# Shaping a nanobody against a TusA family sulfurtransferase

How can a binder cover a greasy patch while accommodating the charged groups around it? That is the problem posed by this site on a TusA family sulfurtransferase from Acinetobacter, a mostly helical surface where leucines, methionines and a proline lie beside lysine, arginine and aspartate.

Target sequence: MTDPNATFIEIDAIGKPCPMPLLMLKRAIKSAPAQQKFCLKASDPNSEIDILRYCQLQKRQCQMIKISEHELHYIIE

The binder is a nanobody (VHH), numbered sequentially along its chain rather than by an antibody scheme.

Starting design: QVQLVESGGGLVQAEGSLRLSCLVSGDDFDDYYMGWYRQAPGKQREFVARITLFDNTRYADSVRGRFTISKDNSKKTLYLQMGSLQPEDTAVYYCRLNGWGSYWGQGTQVTVSS

Computed backbone of the complex, before any changes:
């Protein structure tokens, strides 16, 4: 179902070591209106398990899309 | 400012056990990847174990099955339970935190006699 408030805030964590992508996401979620959507961009695939776990705890949908070997996008709804 | 204080090192016989502790003072204990590293005389500091914000653990092959990393968020303390100790485990052990900043402790000596 299409969300009428489809604007995504981009979080650029490319090149940041773990746990920085997760910490940047946490900060963004805490400072945004409820239901704000995000696109988190990260390079280190070792962040995935913790990012997905955090989204689950926040009751948000999260899917990872691999763009290239060094660019992963996490779509967080 | 984050400060790290290791304790629990000492002299122990081979096959013995020790538990190292790292007390963390400062903000945001829950926002760190935490780990243990060690440095034997004349060698580079090497990775031992790491635990993530959500308790995912990783170990160096040389200690897997013998060492257990854990933490207690209420006590702001990181632990390393070391079992089946061998002389090769003799080193200074350091705790490390990575988050918005990166911090090292001063180290605690572990000596394993044969």
């Amino acid at each position: 179902m299409t969300d009428p408030n489809a604007t995504f805030i981009e979080i650029d964590a490319i090149g940041k070591p773990c746990p920085m992508p997760l910490l940047m996401l946490k900060r963004a979620i805490k400072s945004a209106p409820a239901q704000q959507k995000f696109c988190l961009k990260a390079s280190d695939p070792n962040s995935e398990i913790d990012i997905l776990r955090y989204c689950q705890l926040q009751k948000r949908q999260c899917q990872m899309i691999k763009i290239s070997e060094h660019e992963l996008h996490y779509i967080i709804e | 400012q984050v400060q790290l204080v290791e304790s629990g090192g000492g002299l122990v016989q081979a096959e013995g056990s020790l538990r190292l502790s790292c007390l963390v003072s400062g903000d945001d204990f829950d926002d760190y990847y935490m780990g243990w590293y060690r440095q034997a005389p004349g060698k580079q500091r090497e990775f031992v174990a790491r635990i993530t914000l959500f308790d995912n653990t990783r170990y160096a092959d040389s200690v897997r099955g013998r060492f257990t990393i854990s933490k207690d968020n209420s006590k702001k303390t990181l632990y390393l339970q070391m079992g089946s100790l061998q002389p090769e485990d003799t080193a200074v052990y350091y705790c490390r935190l990575n988050g918005w900043g990166s911090y090292w402790g001063q180290g605690t000596q572990v000596t394993v006699s044969s």

Every structure and outcome here is a computer prediction, and none has been measured. Each trial alters the parent sequence, meaning the best design up to that point, and is compared with it.

## Asn56Val

Problem: In the binder's CDR2, Asn56 hydrogen-bonds to target Asp50. What happens with valine in its place?

Solution: The change is expected to hurt, so the parent stays. Valine only grazes target Ile49 and Asp50. Its side chain cannot hydrogen-bond, and in this setting it seems to gain too little packing to compensate.

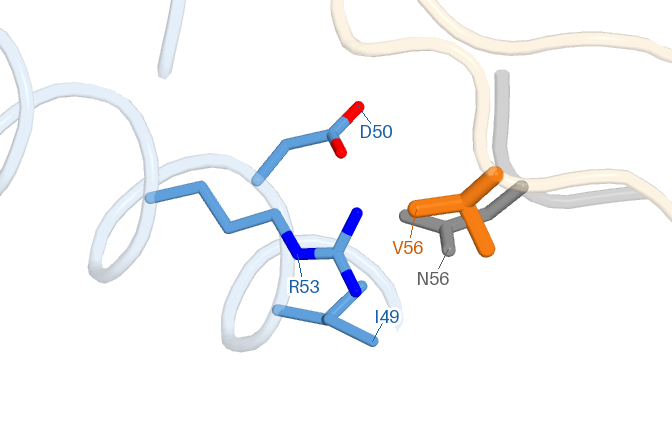
Asn56Val near target Ile49, Asp50 and Arg53, with the old side chain gray, the new one orange and target residues blue. The close-ups each come from a single predicted structure, whose polar contacts are dashed; the text follows the consensus of the predictions, so the two can differ.

## Phe54Met

Problem: The CDR2 ring of Phe54 rests against target Leu22, Asp50, Arg53, Tyr54 and Leu57. How does methionine compare?

Solution: The calculation favors it, and Met54 enters the parent sequence. It lies against target Asp50, Arg53 and Tyr54, and its backbone hydrogen-bonds to Asp50, although binder Tyr33 loses its own bond to that residue. A flexible side chain may let the loop settle more comfortably against the helix.

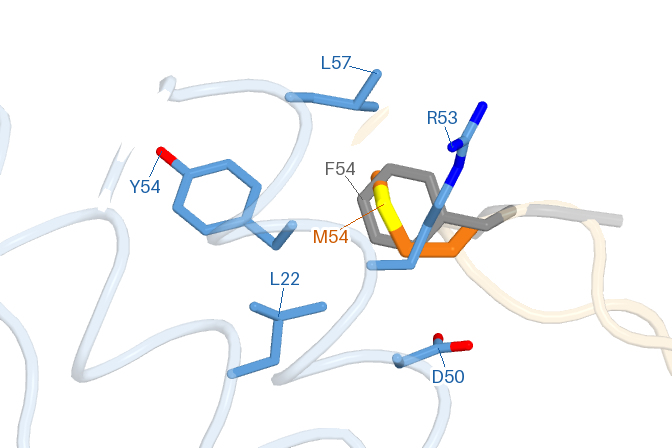
Phe54Met among target Leu22, Asp50, Arg53, Tyr54 and Leu57.

## Asp31Leu/Met54Tyr/Trp100Ile

Problem: Asp31 in CDR1 touches target Leu23 and forms a salt bridge with Lys26. Met54 meets target Asp50, Arg53 and Tyr54, while Trp100 in CDR3 covers target Met20, Leu23, Met24 and Arg27. What follows from replacing all three?

Solution: Binding is predicted to diminish sharply, and the parent is kept. The model finds no reliable placement for this variant. Losing a charge pair and a broad ring could both matter, but this trial cannot separate the changes.

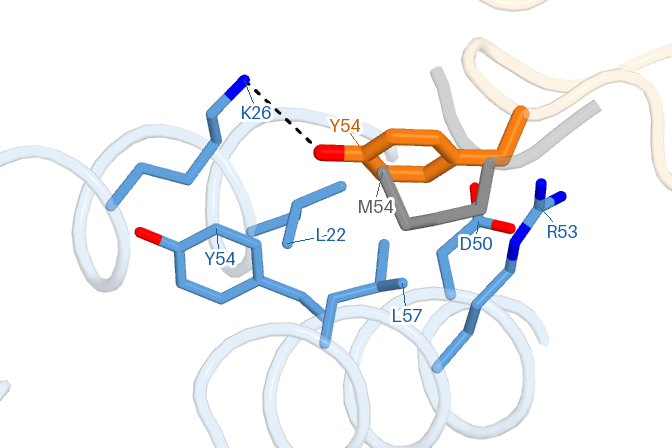
Met54Tyr with target Leu22, Asp50, Arg53, Tyr54 and Leu57.

## Gly99Gln

Problem: Gly99 in CDR3 lightly brushes target Pro19, Met20 and Leu23. What does glutamine do here?

Solution: It is strongly disfavored by the calculation and is dropped. No convincing complex emerges. A side chain may crowd the target, or the loop may need a backbone shape that glycine adopts most easily.

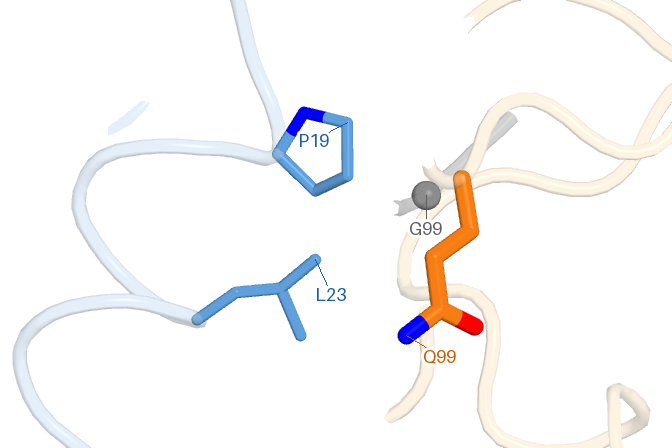
Gly99Gln laid onto the earlier design's pose, beside target Pro19 and Leu23.

## Met54Ile

Problem: Binder Met54 contacts target Asp50, Arg53 and Tyr54, with a backbone bond to Asp50. How does isoleucine fare?

Solution: This change is expected to hurt, and methionine remains. Isoleucine touches target Asp50, Arg53 and Leu57 but lacks the backbone bond. Binder Tyr33 regains its bond to Asp50, while binder Thr52 loses its own and binder Leu53 leaves target Pro19. Branching next to the backbone probably shifts the loop.

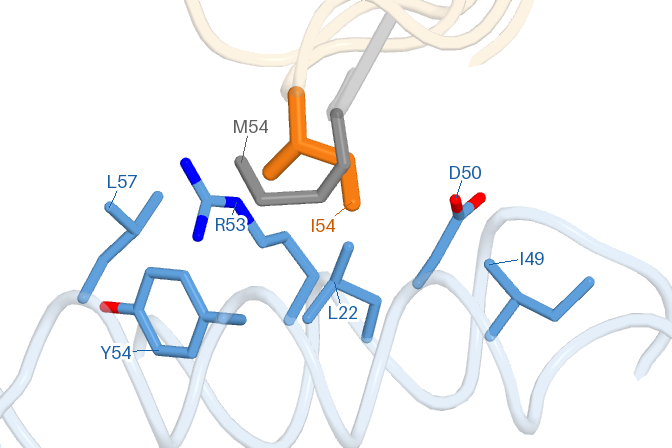
Met54Ile near target Asp50, Arg53, Tyr54 and Leu57.

## Asp30Ile

Problem: Asp30 in CDR1 has only a glancing contact with target Lys26. What if it becomes isoleucine?

Solution: The calculation heavily disfavors the change, leaving the parent as it is. The binder's position becomes uncertain. So faint a contact does not explain the result, though a branched, greasy residue might disturb CDR1.

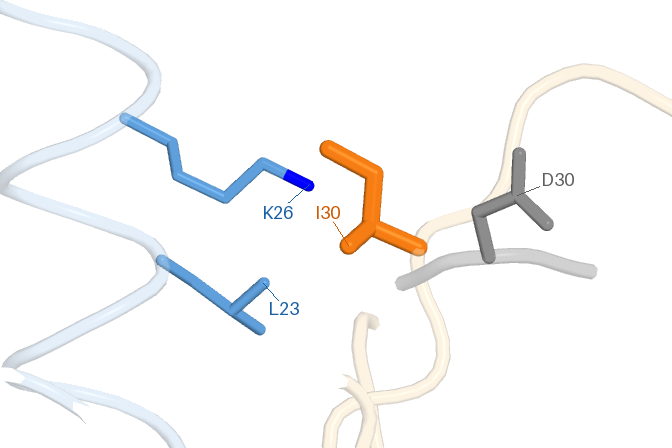
Asp30Ile laid onto the earlier design's pose, near target Leu23 and Lys26.

## Gly99Ala

Problem: Binder Gly99 skims target Pro19, Met20 and Leu23. What is the effect of adding just a methyl group?

Solution: Alanine is predicted to diminish binding greatly, so glycine stays. Again the model cannot place the binder with confidence. Since small and large replacements fare alike, the position probably depends on glycine's minimal size or backbone freedom.

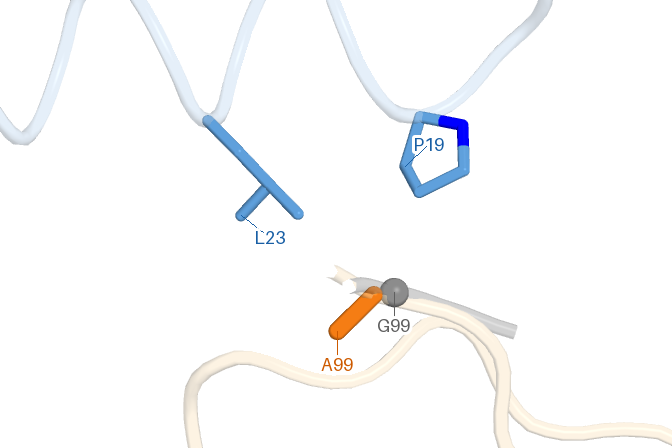
Gly99Ala beside target Pro19 and Leu23.

## Asp31Glu/Arg58Ile/Asn98Phe

Problem: Binder Asp31 touches target Leu23 and pairs with Lys26. Arg58 in CDR2 grazes target Asn46, and Asn98 in CDR3 grazes target Pro19. How do a longer acid and two hydrophobic residues perform?

Solution: Together they are expected to hurt badly, and none is retained. There is no dependable pose to inspect. Glutamate preserves the charge but alters its reach, and phenylalanine adds bulk, yet no single change can be blamed.

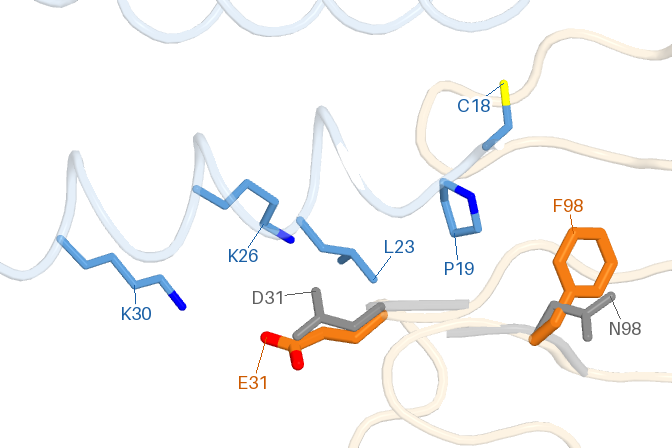
Asp31Glu/Asn98Phe with target Cys18, Pro19, Leu23, Lys26 and Lys30.

## Leu53Ile/Asn56Val/Asn98Asp

Problem: Leu53 in CDR2 sits against target Pro19, Leu22 and Leu23. Binder Asn56 now only brushes target Ile49 and Asp50, and binder Asn98 skims target Pro19. What do these three changes bring?

Solution: The set is predicted to boost binding, and all three join the parent sequence. Ile53 keeps leucine's contacts and adds a backbone hydrogen bond to target Asp50. Val56 nestles against target Ile49, while Asp98 remains marginal. Valine may be acceptable now because Asn56 no longer has a hydrogen bond to lose, but the credit belongs to the group.

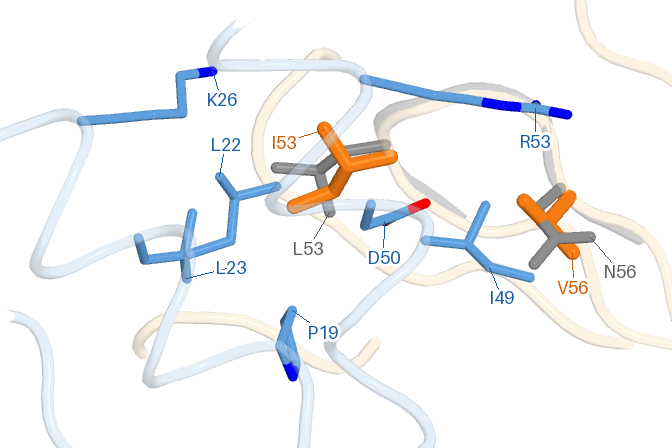
Leu53Ile/Asn56Val with target Pro19, Leu22, Leu23, Ile49 and Asp50.

## Asp31Tyr/Met54Phe/Val56Asn

Problem: Binder Asp31 meets target Leu23 and Lys26, and binder Val56 meets target Ile49. Met54 lies along target Asp50, Arg53 and Tyr54, its backbone now bonding to both Asp50 and Arg53. What if tyrosine takes position 31 while the other two revert?

Solution: The calculation strongly disfavors this combination, and the parent stands. No trustworthy arrangement is found. The changes remove a salt bridge and undo the methionine favored earlier, either of which could contribute.

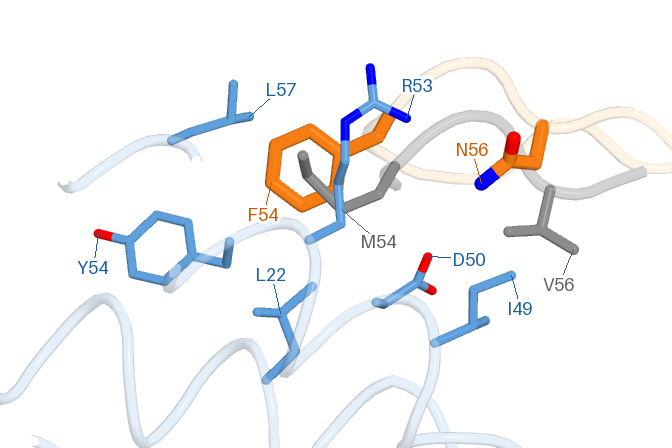
Met54Phe/Val56Asn near target Ile49, Asp50, Arg53, Tyr54 and Leu57.

## Asp31Tyr/Met54Phe/Asp55Gly

Problem: Binder Asp31 pairs with target Lys26, Met54 bonds through its backbone to target Asp50 and Arg53, and Asp55 in CDR2 grazes target Arg53. How do the same two rings behave with glycine at 55?

Solution: A steep fall in binding is predicted, so these changes are discarded. The docking is again unresolved. Two acids are removed near positive target residues, but the shared aromatic changes could equally account for the result.

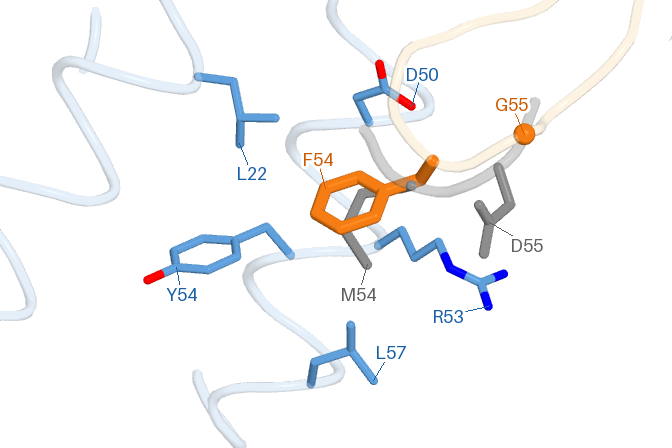
Met54Phe/Asp55Gly near target Asp50, Arg53, Tyr54 and Leu57.

## Trp100Ile

Problem: In this parent, binder Trp100 spreads over target Met20, Leu23 and Arg27. What does isoleucine do on its own?

Solution: It is expected to hurt considerably, and tryptophan is kept. Isoleucine makes only faint contact with target Met20 and Leu23, and a new contact between binder Val56 and target Arg53 does not make up for it. This patch apparently needs breadth as well as hydrophobicity.

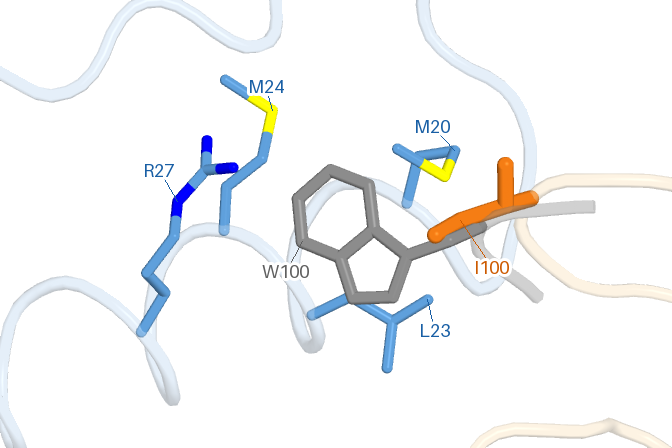
Trp100Ile facing target Met20, Leu23, Met24 and Arg27.

## Tyr33Leu

Problem: Tyr33 in CDR1 leans on target Cys18 and Pro19. How does leucine compare?

Solution: The calculation strongly favors leucine, which is carried into the parent sequence. It touches the same two residues, so the contacts alone do not explain the gain. Tyrosine's hydroxyl no longer bonds to target Asp50, and a smaller, wholly nonpolar side chain may fit this loop better.

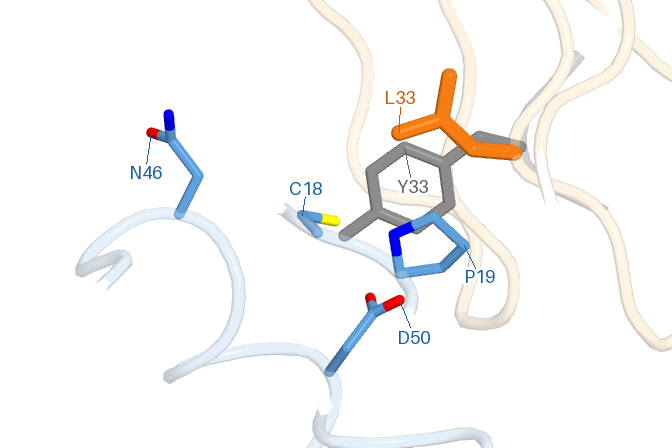
Tyr33Leu with target Cys18, Pro19, Asn46 and Asp50.

## Ile53Leu/Met54Arg/Trp100Ile

Problem: Binder Ile53 covers target Pro19, Leu22 and Leu23, and binder Met54 meets target Asp50, Arg53 and Tyr54. Both bond to Asp50 through the backbone. Trp100 spans target Met20, Leu23, Met24 and Arg27. What comes of changing them together?

Solution: Predicted binding diminishes markedly, and the parent is unchanged. The model settles on no credible pose. Trp100Ile, already strongly disfavored alone, may be explanation enough, so little can be concluded about the other two.

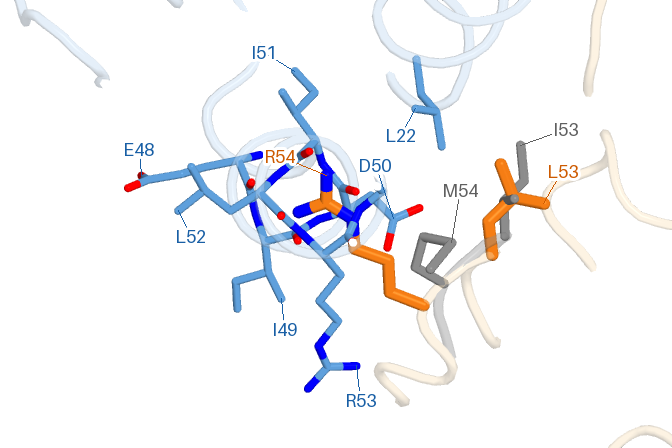
Ile53Leu/Met54Arg laid onto the earlier design's pose, near target Leu22, Asp50, Arg53 and Tyr54.

## Asp31Tyr/Ile53Phe/Met54Phe

Problem: Binder Asp31 engages target Leu23 and Lys26, while binder Ile53 and Met54 bridge from target Pro19 to Tyr54, with backbone bonds to Asp50 and Arg53. How does the site respond to three aromatic rings?

Solution: They are expected to hurt severely and are not adopted. Tyr31 reaches target Leu22, Lys26 and Tyr54, and Phe54 meets target Asp50, Arg53, Tyr54 and Leu57, but Phe53 holds no consistent contact. The salt bridge and these backbone bonds disappear, and the new packing seems a poor substitute.

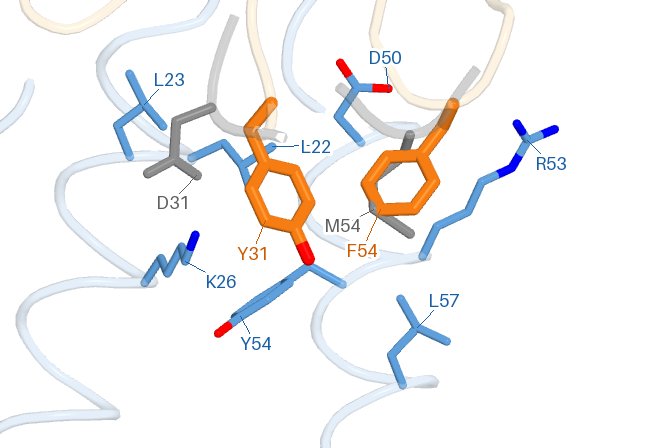
Asp31Tyr/Met54Phe with target Leu22, Lys26, Asp50, Arg53, Tyr54 and Leu57.

## Asp31Tyr

Problem: Binder Asp31 touches target Leu23 and forms the salt bridge with Lys26. What does tyrosine do by itself?

Solution: It is heavily disfavored by the calculation, so aspartate stays. Tyrosine retains the Leu23 contact but cannot form the salt bridge, and binder Thr52 stops packing against target Asp50. The lost charge pair is a likely cause, and this change may also explain the earlier combinations containing it.

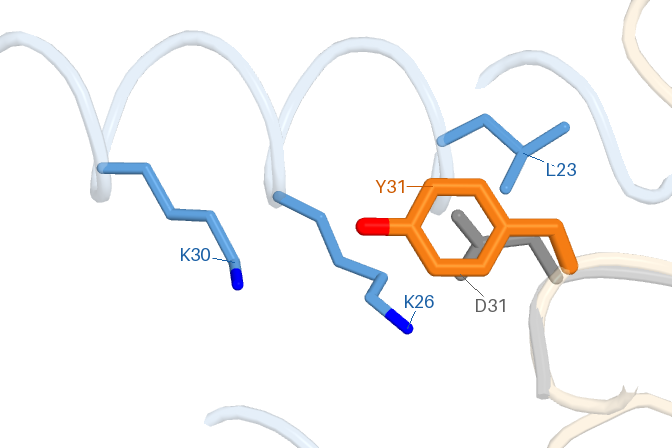
Asp31Tyr beside target Leu23, Lys26 and Lys30.

## Asp30Ser

Problem: Binder Asp30 just brushes target Lys26. What happens with serine?

Solution: Predicted binding is essentially unchanged, and the parent is retained. Serine makes no lasting contact with the target. The charge here thus seems dispensable, suggesting that isoleucine's earlier penalty comes from its shape or greasiness.

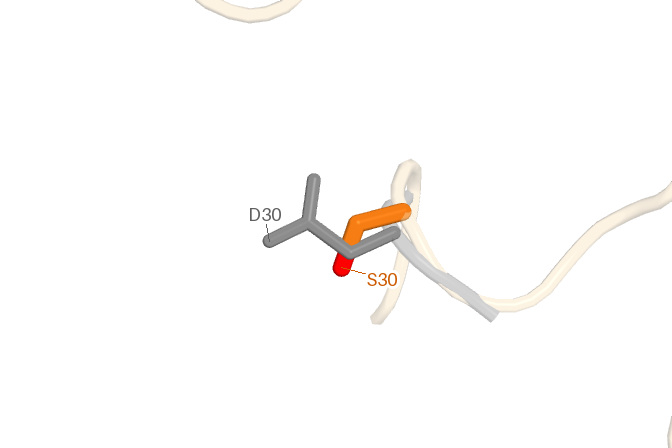
Asp30Ser, with no target residue close enough to be drawn.

## The resulting design

The best design carries Tyr33Leu/Leu53Ile/Phe54Met/Asn56Val/Asn98Asp. It is strongly favored over the start by the calculation, and its interface is modelled with confidence.

Final sequence: QVQLVESGGGLVQAEGSLRLSCLVSGDDFDDYLMGWYRQAPGKQREFVARITIMDVTRYADSVRGRFTISKDNSKKTLYLQMGSLQPEDTAVYYCRLDGWGSYWGQGTQVTVSS

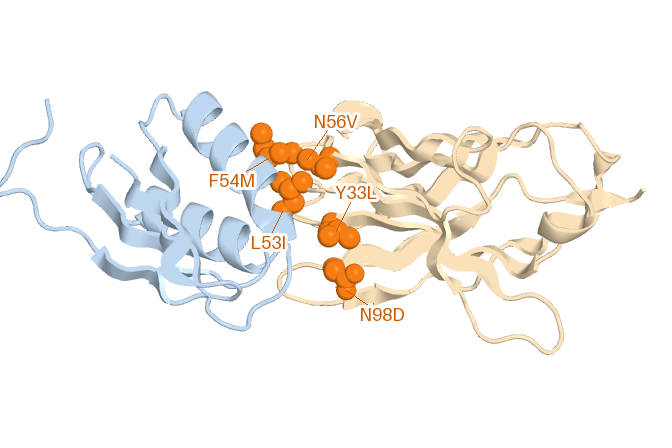
The whole final complex, with the target pale blue, the binder pale orange and side chains that differ from the start as orange spheres.

## What this target wants

The predictions favor nonpolar side chains of well-matched size across the greasy patch: binder Leu33 against target Cys18 and Pro19, binder Ile53 against target Pro19, Leu22 and Leu23, and the broad ring of binder Trp100 over target Met20, Leu23, Met24 and Arg27. At binder position 54, flexible methionine is preferred to phenylalanine or isoleucine. Binder Val56 covers target Ile49, though it and Ile53 are supported only as part of a group.

Polar anchors complete the modelled interface. Binder Asp31 pairs with target Lys26, and binder Arg58 hydrogen-bonds to target Asn46. Target Asp50 takes bonds from binder Thr52 and the backbones of Ile53 and Met54, the last of which also bonds to target Arg53.

On the binder, the predictions favor keeping glycine at 99 and a small polar residue at 30. They argue against trading the acid at 31 for a ring, shrinking Trp100 to isoleucine, or assuming that more hydrophobic bulk makes a better fit.